Editing a nanobody against a Paenibacillus acyl carrier protein

The target was acyl carrier protein from Paenibacillus: MDPSQQIRELIIEVTKLEQDTPFSPDLPLSELGLHSMRVVELIVKLETAFDIEISDDVTVEDFQTLQHIISLVEGILNE

The starting nanobody, numbered sequentially along its chain: QVQLQESGGGLVQAGGSLRLSCAASGSNVENNPMGWYRQAPGKQRELVAAILSRSGTVYANSVKGRFTISRDNAANTVYLQMNSLKPEDTAVYYCNVLEPTRRGDFDSYWGQGTQVTVSS

A model of the two together, with the target as the first chain:
Amino acid sequence: MDPSQQIRELIIEVTKLEQDTPFSPDLPLSELGLHSMRVVELIVKLETAFDIEISDDVTVEDFQTLQHIISLVEGILNE
Amino acid sequence: QVQLQESGGGLVQAGGSLRLSCAASGSNVENNPMGWYRQAPGKQRELVAAILSRSGTVYANSVKGRFTISRDNAANTVYLQMNSLKPEDTAVYYCNVLEPTRRGDFDSYWGQGTQVTVSS
């Protein structure tokens, strides 16, 4: 299973972009329309997809880019 | 259909504390993601804190360490404990809940908002 591919697909789903829309891992996701409540939706979908629980020390800034999210999720999965 | 009622806002001096409550009715929201958002004059509504399904929480960097979100499932209520308040925290605070839809998306429901004013 490739977490980065799954995370990319969830971002596309929540932001309502076309399937396989390319974007840089460093692009601020707010530029793709990921604002406010959509961030919470994404987090919930991530928890379900990876069967993980996001910890209390996480901030909204940990979801600014695809790379941040990959690092967060992989960090949790490798615990 | 779920309805949300915020309370606990008011005027407070900088450095003070407030506790906001968001009571849900019409549906049990025990496992629903819920959050607090705020909107200051001339600004967009921003996420302050969210409690996910069970115990997971997320905070805006500007409030982390000062604000705590918690949930009381017996009361069907979510709280925001706000400590060390600053004038920059002045805003209308809104509670939100996400309910899953049949299509795998979410419906969102909002409260009416409660004003928090922090004087210097």
């Amino acid at each position: 299973m490739d977490p980065s591919q799954q995370i990319r697909e969830l971002i596309i789903e929540v932001t309502k972009l076309e399937q396989d829309t390319p974007f840089s891992p460093d692009l601020p996701l707010s530029e793709l329309g990921l604002h406010s409540m959509r961030v919470v939706e994404l987090i919930v979908k991530l928890e379900t997809a990876f069967d993980i629980e996001i910890s209390d020390d996480v901030t909204v800034e940990d979801f600014q880019t695809l790379q941040h999210i990959i690092s967060l999720v992989e960090g949790i999965l490798n615990e | 259909q779920v309805q949300l009622q915020e309370s606990g806002g008011g005027l407070v001096q900088a450095g003070g504390s407030l506790r906001l409550s968001c009571a849900a009715s019409g549906s049990n929201v025990e496992n629903n993601p819920m959050g607090w958002y705020r909107q200051a004059p001339g600004k967009q509504r921003e996420l302050v804190a969210a409690i996910l399904s069970r115990s997971g929480t997320v905070y805006a960097n500007s409030v982390k360490g000062r604000f705590t979100i918690s949930r009381d499932n017996a009361a069907n209520t979510v709280y925001l404990q706000m400590n060390s308040l600053k004038p920059e925290d002045t805003a209308v605070y809104y509670c939100n809940v996400l309910e899953p839809t049949r299509r795998g998306d979410f419906d969102s429901y909002w409260g009416q908002g409660t004003q928090v004013t922090v004087s210097s």

All structures and binding outcomes here are computer predictions, not measurements.

The first round introduced V58E into the binder's CDR2, and the model predicted greatly impaired binding. Binder Val58 had packed against target Ile43, Thr59 and Val60, whereas with glutamate the complex could not be modelled reliably. Burying a charge in this largely nonpolar patch was probably too costly, and the starting design remained the current lead.

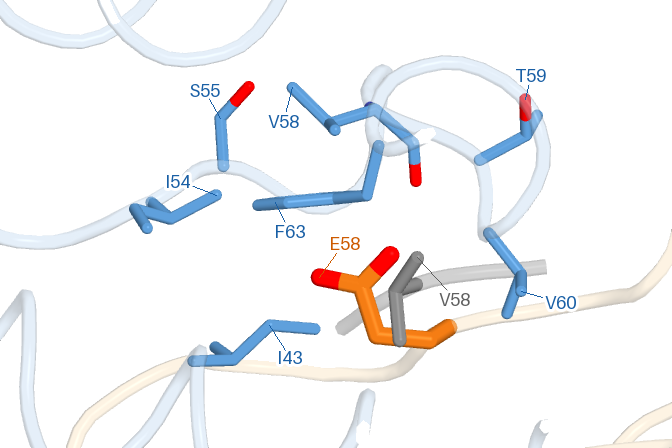
V58E near target Ile43, Thr59 and Val60, with the old side chain gray, the new one orange and target residues blue. The close-ups each come from a single predicted structure, whose polar contacts are dashed; the description keeps to bonds found in a majority of the models.

Relative to the current lead, G104Q in CDR3 left predicted complex formation about the same. Glycine and glutamine both hydrogen-bonded to target Lys45 through their backbone, an interaction that requires no particular side chain. The edit was not kept.

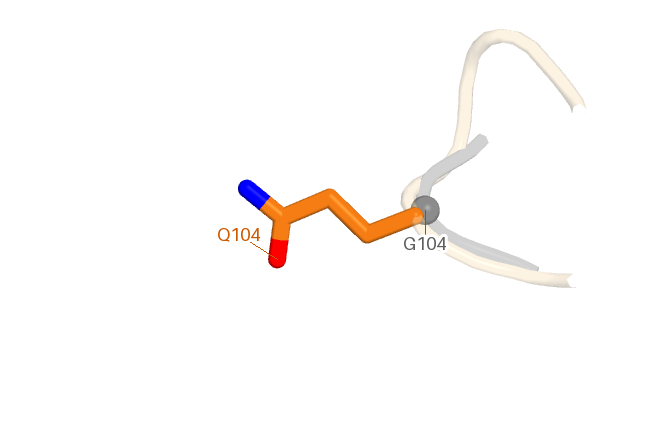
G104Q, with no target residue close enough to be drawn.

Adding S55G to CDR2 was expected to make binding tighter. The serine had only grazed target Glu53 and Asp56, and the glycine made no lasting contact. However, binder Arg54 now packed against target Glu47 and Glu53, and binder Phe106 reached target Lys45. Glycine's backbone freedom may have let the loop settle more comfortably. This design became the current lead.

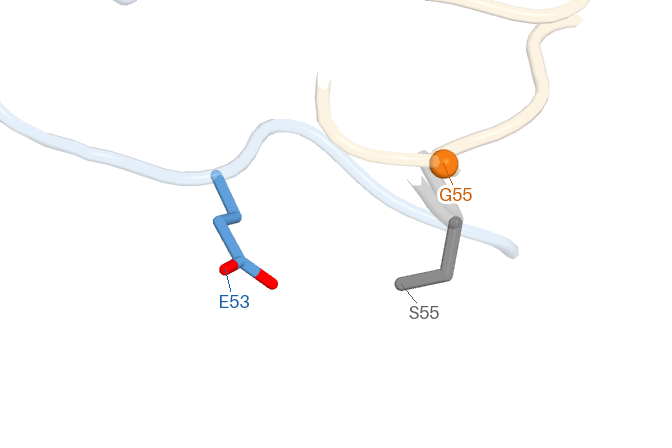
S55G beside target Glu53.

For L98N in CDR3, the model indicated impaired binding. Leucine had rested on Val40 and Glu41 of the target's helix, but the shorter, polar asparagine scarcely reached Val40. Binder Val58 also lost its packing on target Ile43. The site apparently needed nonpolar bulk, so leucine stayed.

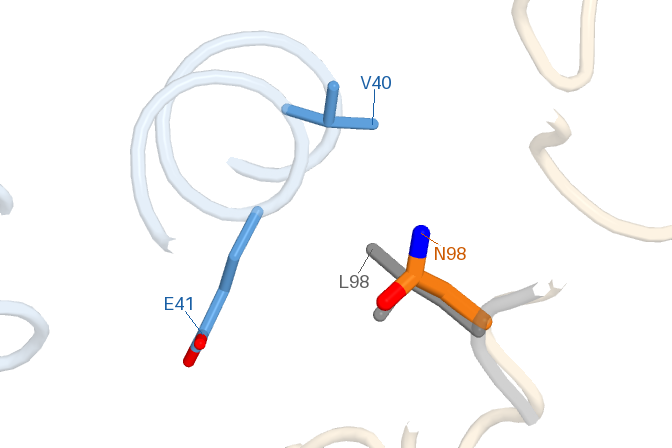
L98N facing target Val40 and Glu41.

The paired CDR2 edits R54G/Y59S were predicted to favor complex formation. Binder Arg54 had made a salt bridge to target Asp51, a hydrogen bond to the Ile52 backbone and packing contacts with Glu47 and Glu53; glycine merely brushed Glu53. Binder Ser59 kept the tyrosine's backbone pairing with target Val60 and extended it to target Val58, while binder Thr57 gained a hydrogen bond to target Asp57. Better pairing along the target's strand may have outweighed the lost salt bridge, although neither edit could be credited alone. Both entered the current lead.

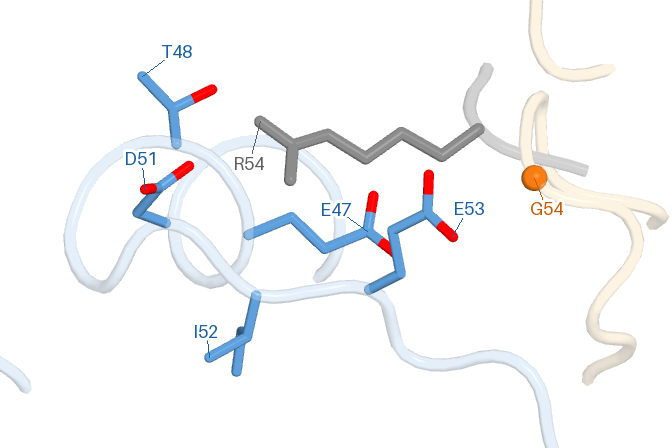
The R54G edit of the pair, near target Glu47, Asp51, Ile52 and Glu53.

Introducing G56W into CDR2 made predicted binding far weaker. Glycine had lain lightly against target Ile54, Ser55 and Asp56. Tryptophan packed on Glu47, Ile54 and Ser55 and hydrogen-bonded to Glu47, but binder Leu52 lost target Ile43 and binder Thr57 lost its bond to target Asp57. The large ring probably displaced the loop, costing more than its own contacts repaid, and it was discarded.

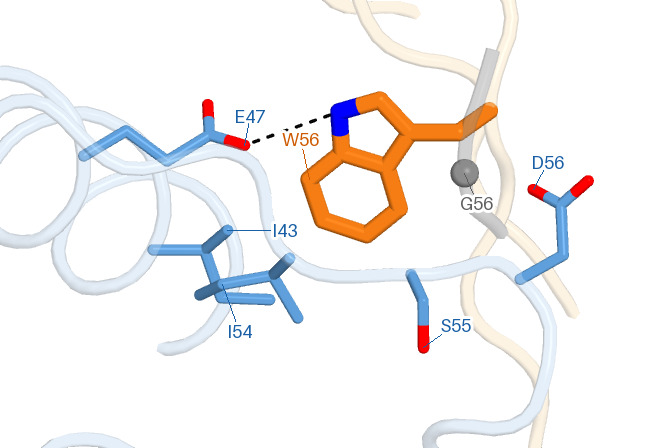
G56W among target Glu47, Ile54, Ser55 and Asp56.

The model returned improved binding for T101V in CDR3. Neither threonine nor valine touched the target consistently, so any effect was presumably indirect. Binder Thr57 gained backbone pairing with target Asp56, and binder Arg103 packed on target Thr48 and bonded to its backbone. The contacts did not reveal why those shifts occurred. Val101 joined the current lead.

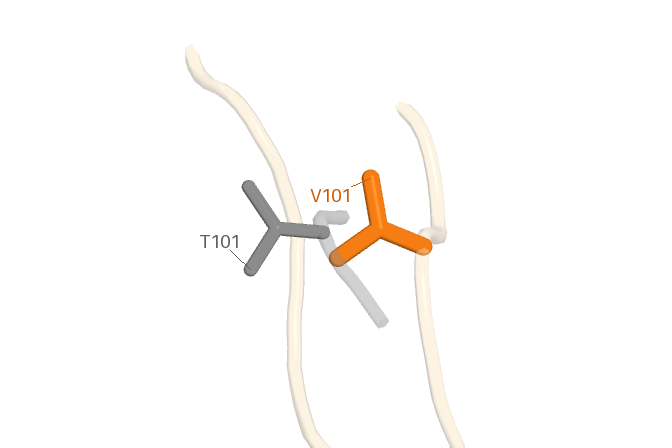
T101V, with no target residue near enough to show.

Compared with that design, S53G in CDR2 had no appreciable effect on modelled complex formation. Serine had made only glancing contact with target Glu47, and glycine made none that persisted. There seemed little to lose here, and the edit was not adopted.

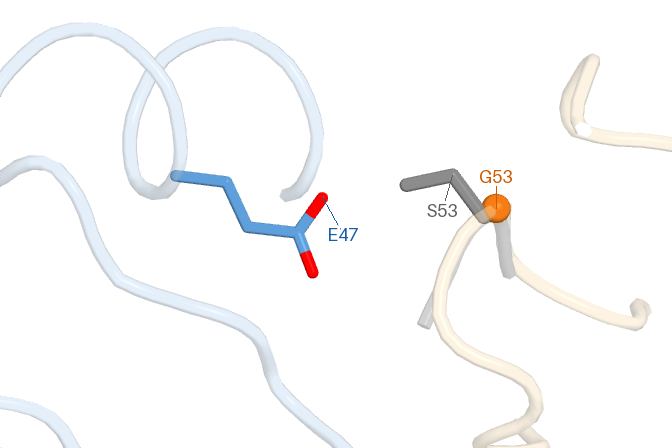
S53G near target Glu47.

With R103K in CDR3, binding was expected to be much the same. Lysine preserved the packing on target Thr48 but lacked arginine's hydrogen bond to that residue's backbone, suggesting that the bond contributed little. The current lead kept arginine.

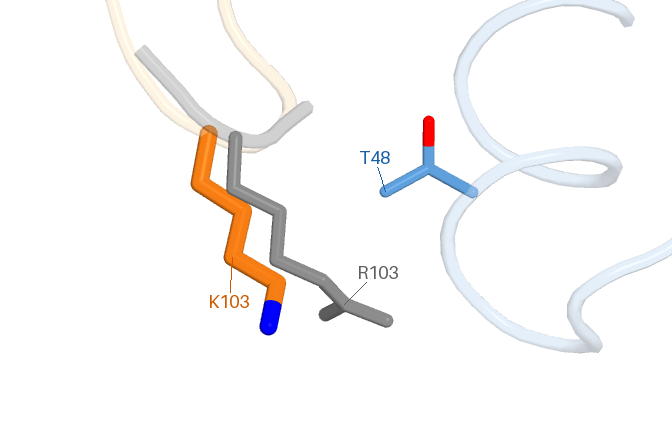
R103K beside target Thr48.

The next round combined G54K/G104T, for which the model predicted impaired binding. In CDR2, Lys54 packed on target Glu53, where glycine had skimmed Glu53, Ile54 and Ser55. In CDR3, Thr104 retained the backbone bond to target Lys45 and added a hydrogen bond to Glu13. Meanwhile, the binder's framework shifted, with Arg45 losing target Met37 and Leu47 losing target Ser36. This round could not apportion the loss between the edits, and neither was retained.

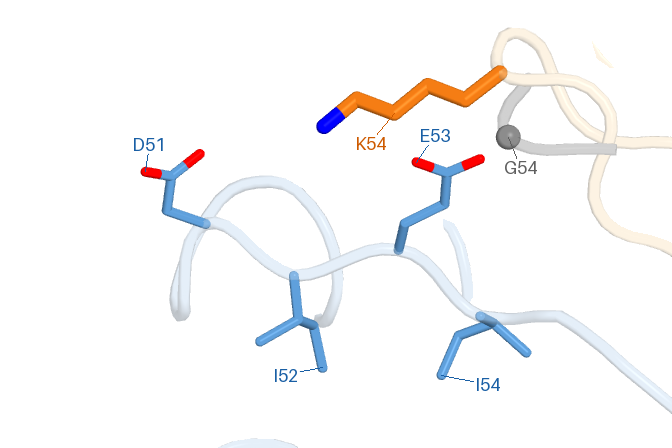
The G54K edit of the pair, near target Asp51, Ile52, Glu53 and Ile54.

Against the current lead, F106H in CDR3 left computed complex formation essentially unaffected. Phenylalanine had covered target Glu41, Val44 and Lys45, while histidine packed only on Glu41, which binder Leu98 no longer reached. The thinner contacts did not explain the tolerance, though a polar ring may be acceptable on this partly charged surface. Phenylalanine remained.

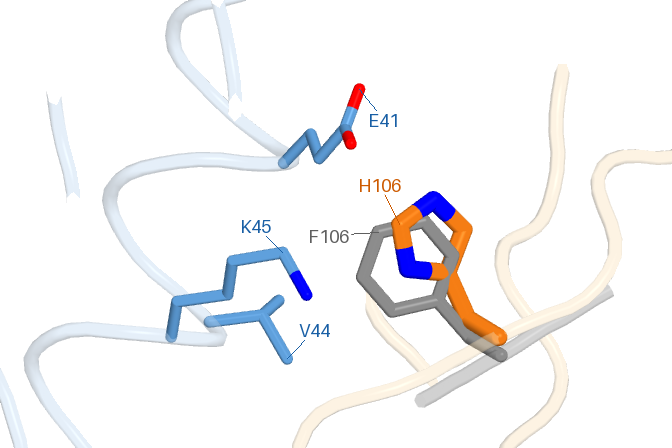
F106H facing target Glu41, Val44 and Lys45.

Adding A50V to CDR2 was predicted to weaken binding. Valine packed on target Val40, which alanine had hardly reached. Yet binder Leu47 lost both its own packing on Val40 and its backbone bond to target Ser36, and binder Arg45 left target Met37. The branched side chain may have crowded an already occupied space, so it was set aside.

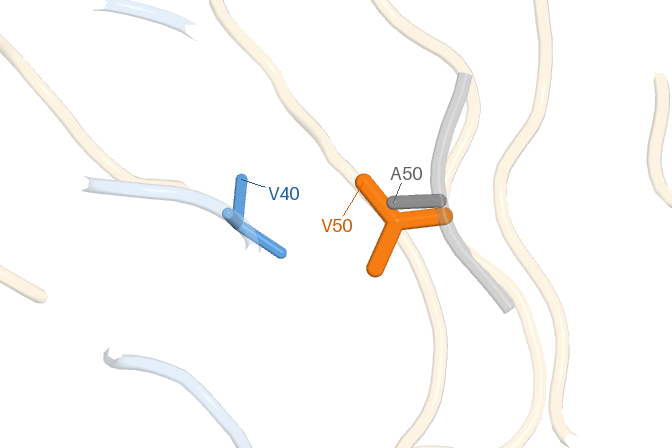
A50V opposite target Val40.

Modelled binding was largely unaltered by S53V in CDR2. Valine, like glycine earlier, gave up serine's faint contact with target Glu47. Binder Arg103 lost its bond to the target Thr48 backbone, again without evident cost. Position 53 appeared permissive, and the current lead stood.

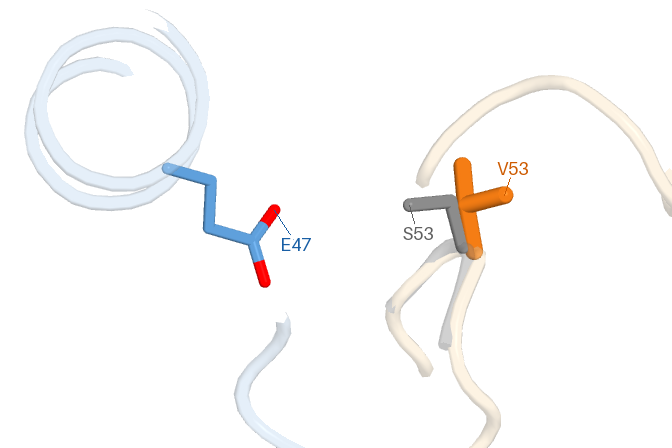
S53V near target Glu47.

The CDR2 edit V58I seemed to leave predicted complex formation about where it was. Isoleucine retained valine's packing on target Ile43, Val58, Thr59 and Val60 and also reached Phe63. In contrast to glutamate, a slightly larger hydrophobic residue evidently suited the patch, but it brought no clear benefit and was not kept.

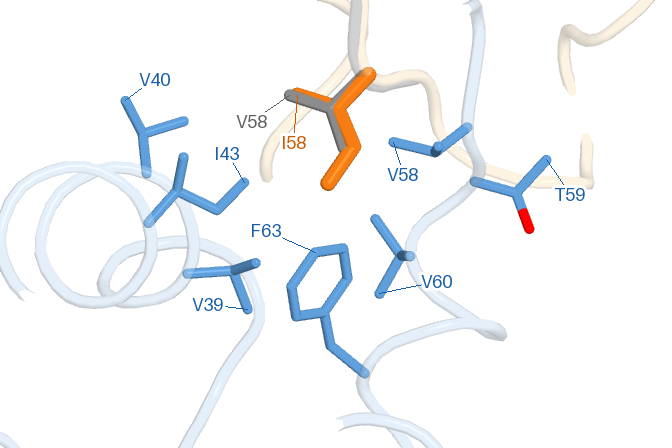
V58I among target Ile43, Val58, Thr59, Val60 and Phe63.

Introducing G54K by itself was expected to make binding weaker. As in the paired round, lysine packed on target Glu53, while binder Arg45 and Leu47 lost their contacts with target Met37 and Ser36, respectively. Lysine was thus sufficient for a predicted loss without G104T, despite the acidic residues nearby. Glycine stayed.

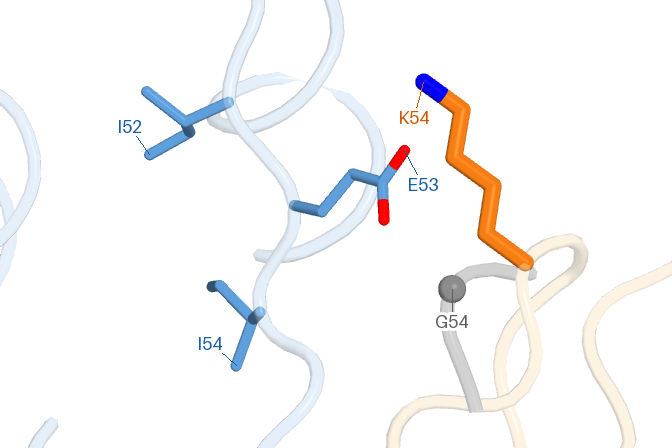
G54K beside target Ile52, Glu53 and Ile54.

For G54H, the model predicted impaired binding. Histidine replaced glycine's light contacts with packing on target Glu53 and a hydrogen bond to Glu47. However, binder Leu52 lost target Ile54, and binder Thr57 lost its backbone pairing with target Asp56. Since the designs with arginine, lysine and histidine here all fared worse than their glycine counterparts, room or flexibility probably mattered more than side-chain contacts. The edit was rejected.

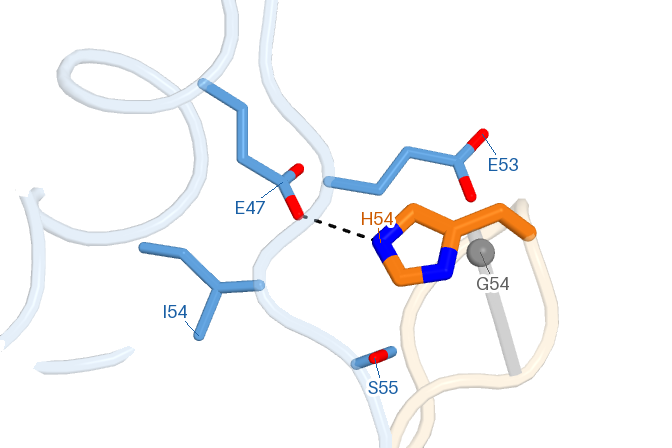
G54H near target Glu47, Glu53, Ile54 and Ser55.

The best design therefore carried R54G/S55G/Y59S/T101V. It had a confidently modelled interface and far better predicted binding than the starting nanobody.

Its sequence was: QVQLQESGGGLVQAGGSLRLSCAASGSNVENNPMGWYRQAPGKQRELVAAILSGGGTVSANSVKGRFTISRDNAANTVYLQMNSLKPEDTAVYYCNVLEPVRRGDFDSYWGQGTQVTVSS

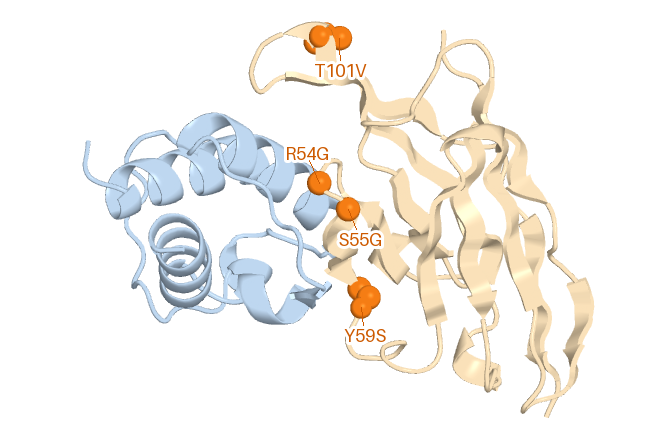
The final complex, with the target pale blue, the binder pale orange and side chains that differ from the start shown as orange spheres.

Taken together, the predictions favored a binder that covered the target's helical face with nonpolar side chains and paired with its neighboring strand. Binder position 58 called for valine or isoleucine against target Ile43, Val58, Thr59 and Val60, and position 98 preferred leucine to asparagine against target Val40 and Glu41. Around them, binder Leu52 packed on target Ile43 and Ile54, and binder Pro33 and Phe106 on target Val44. Framework Tyr37, Arg45 and Trp110 covered target Met37, while Leu47 met target Ser36 and Val40. Of these surrounding residues only Phe106 was varied, and it tolerated histidine.

Along the target's strand and adjoining loop, the favored arrangement was glycine at binder positions 54 to 56, followed by backbone pairing from Thr57 and Ser59 to target Asp56, Val58 and Val60. Valine was preferred to threonine at binder position 101, apparently indirectly, while positions 53, 103 and 104 accepted the single edits tried. The predictions argued against a negative charge at 58, a small polar residue at 98 and added bulk at 50, 54 or 56, where new local contacts came at the expense of existing ones elsewhere.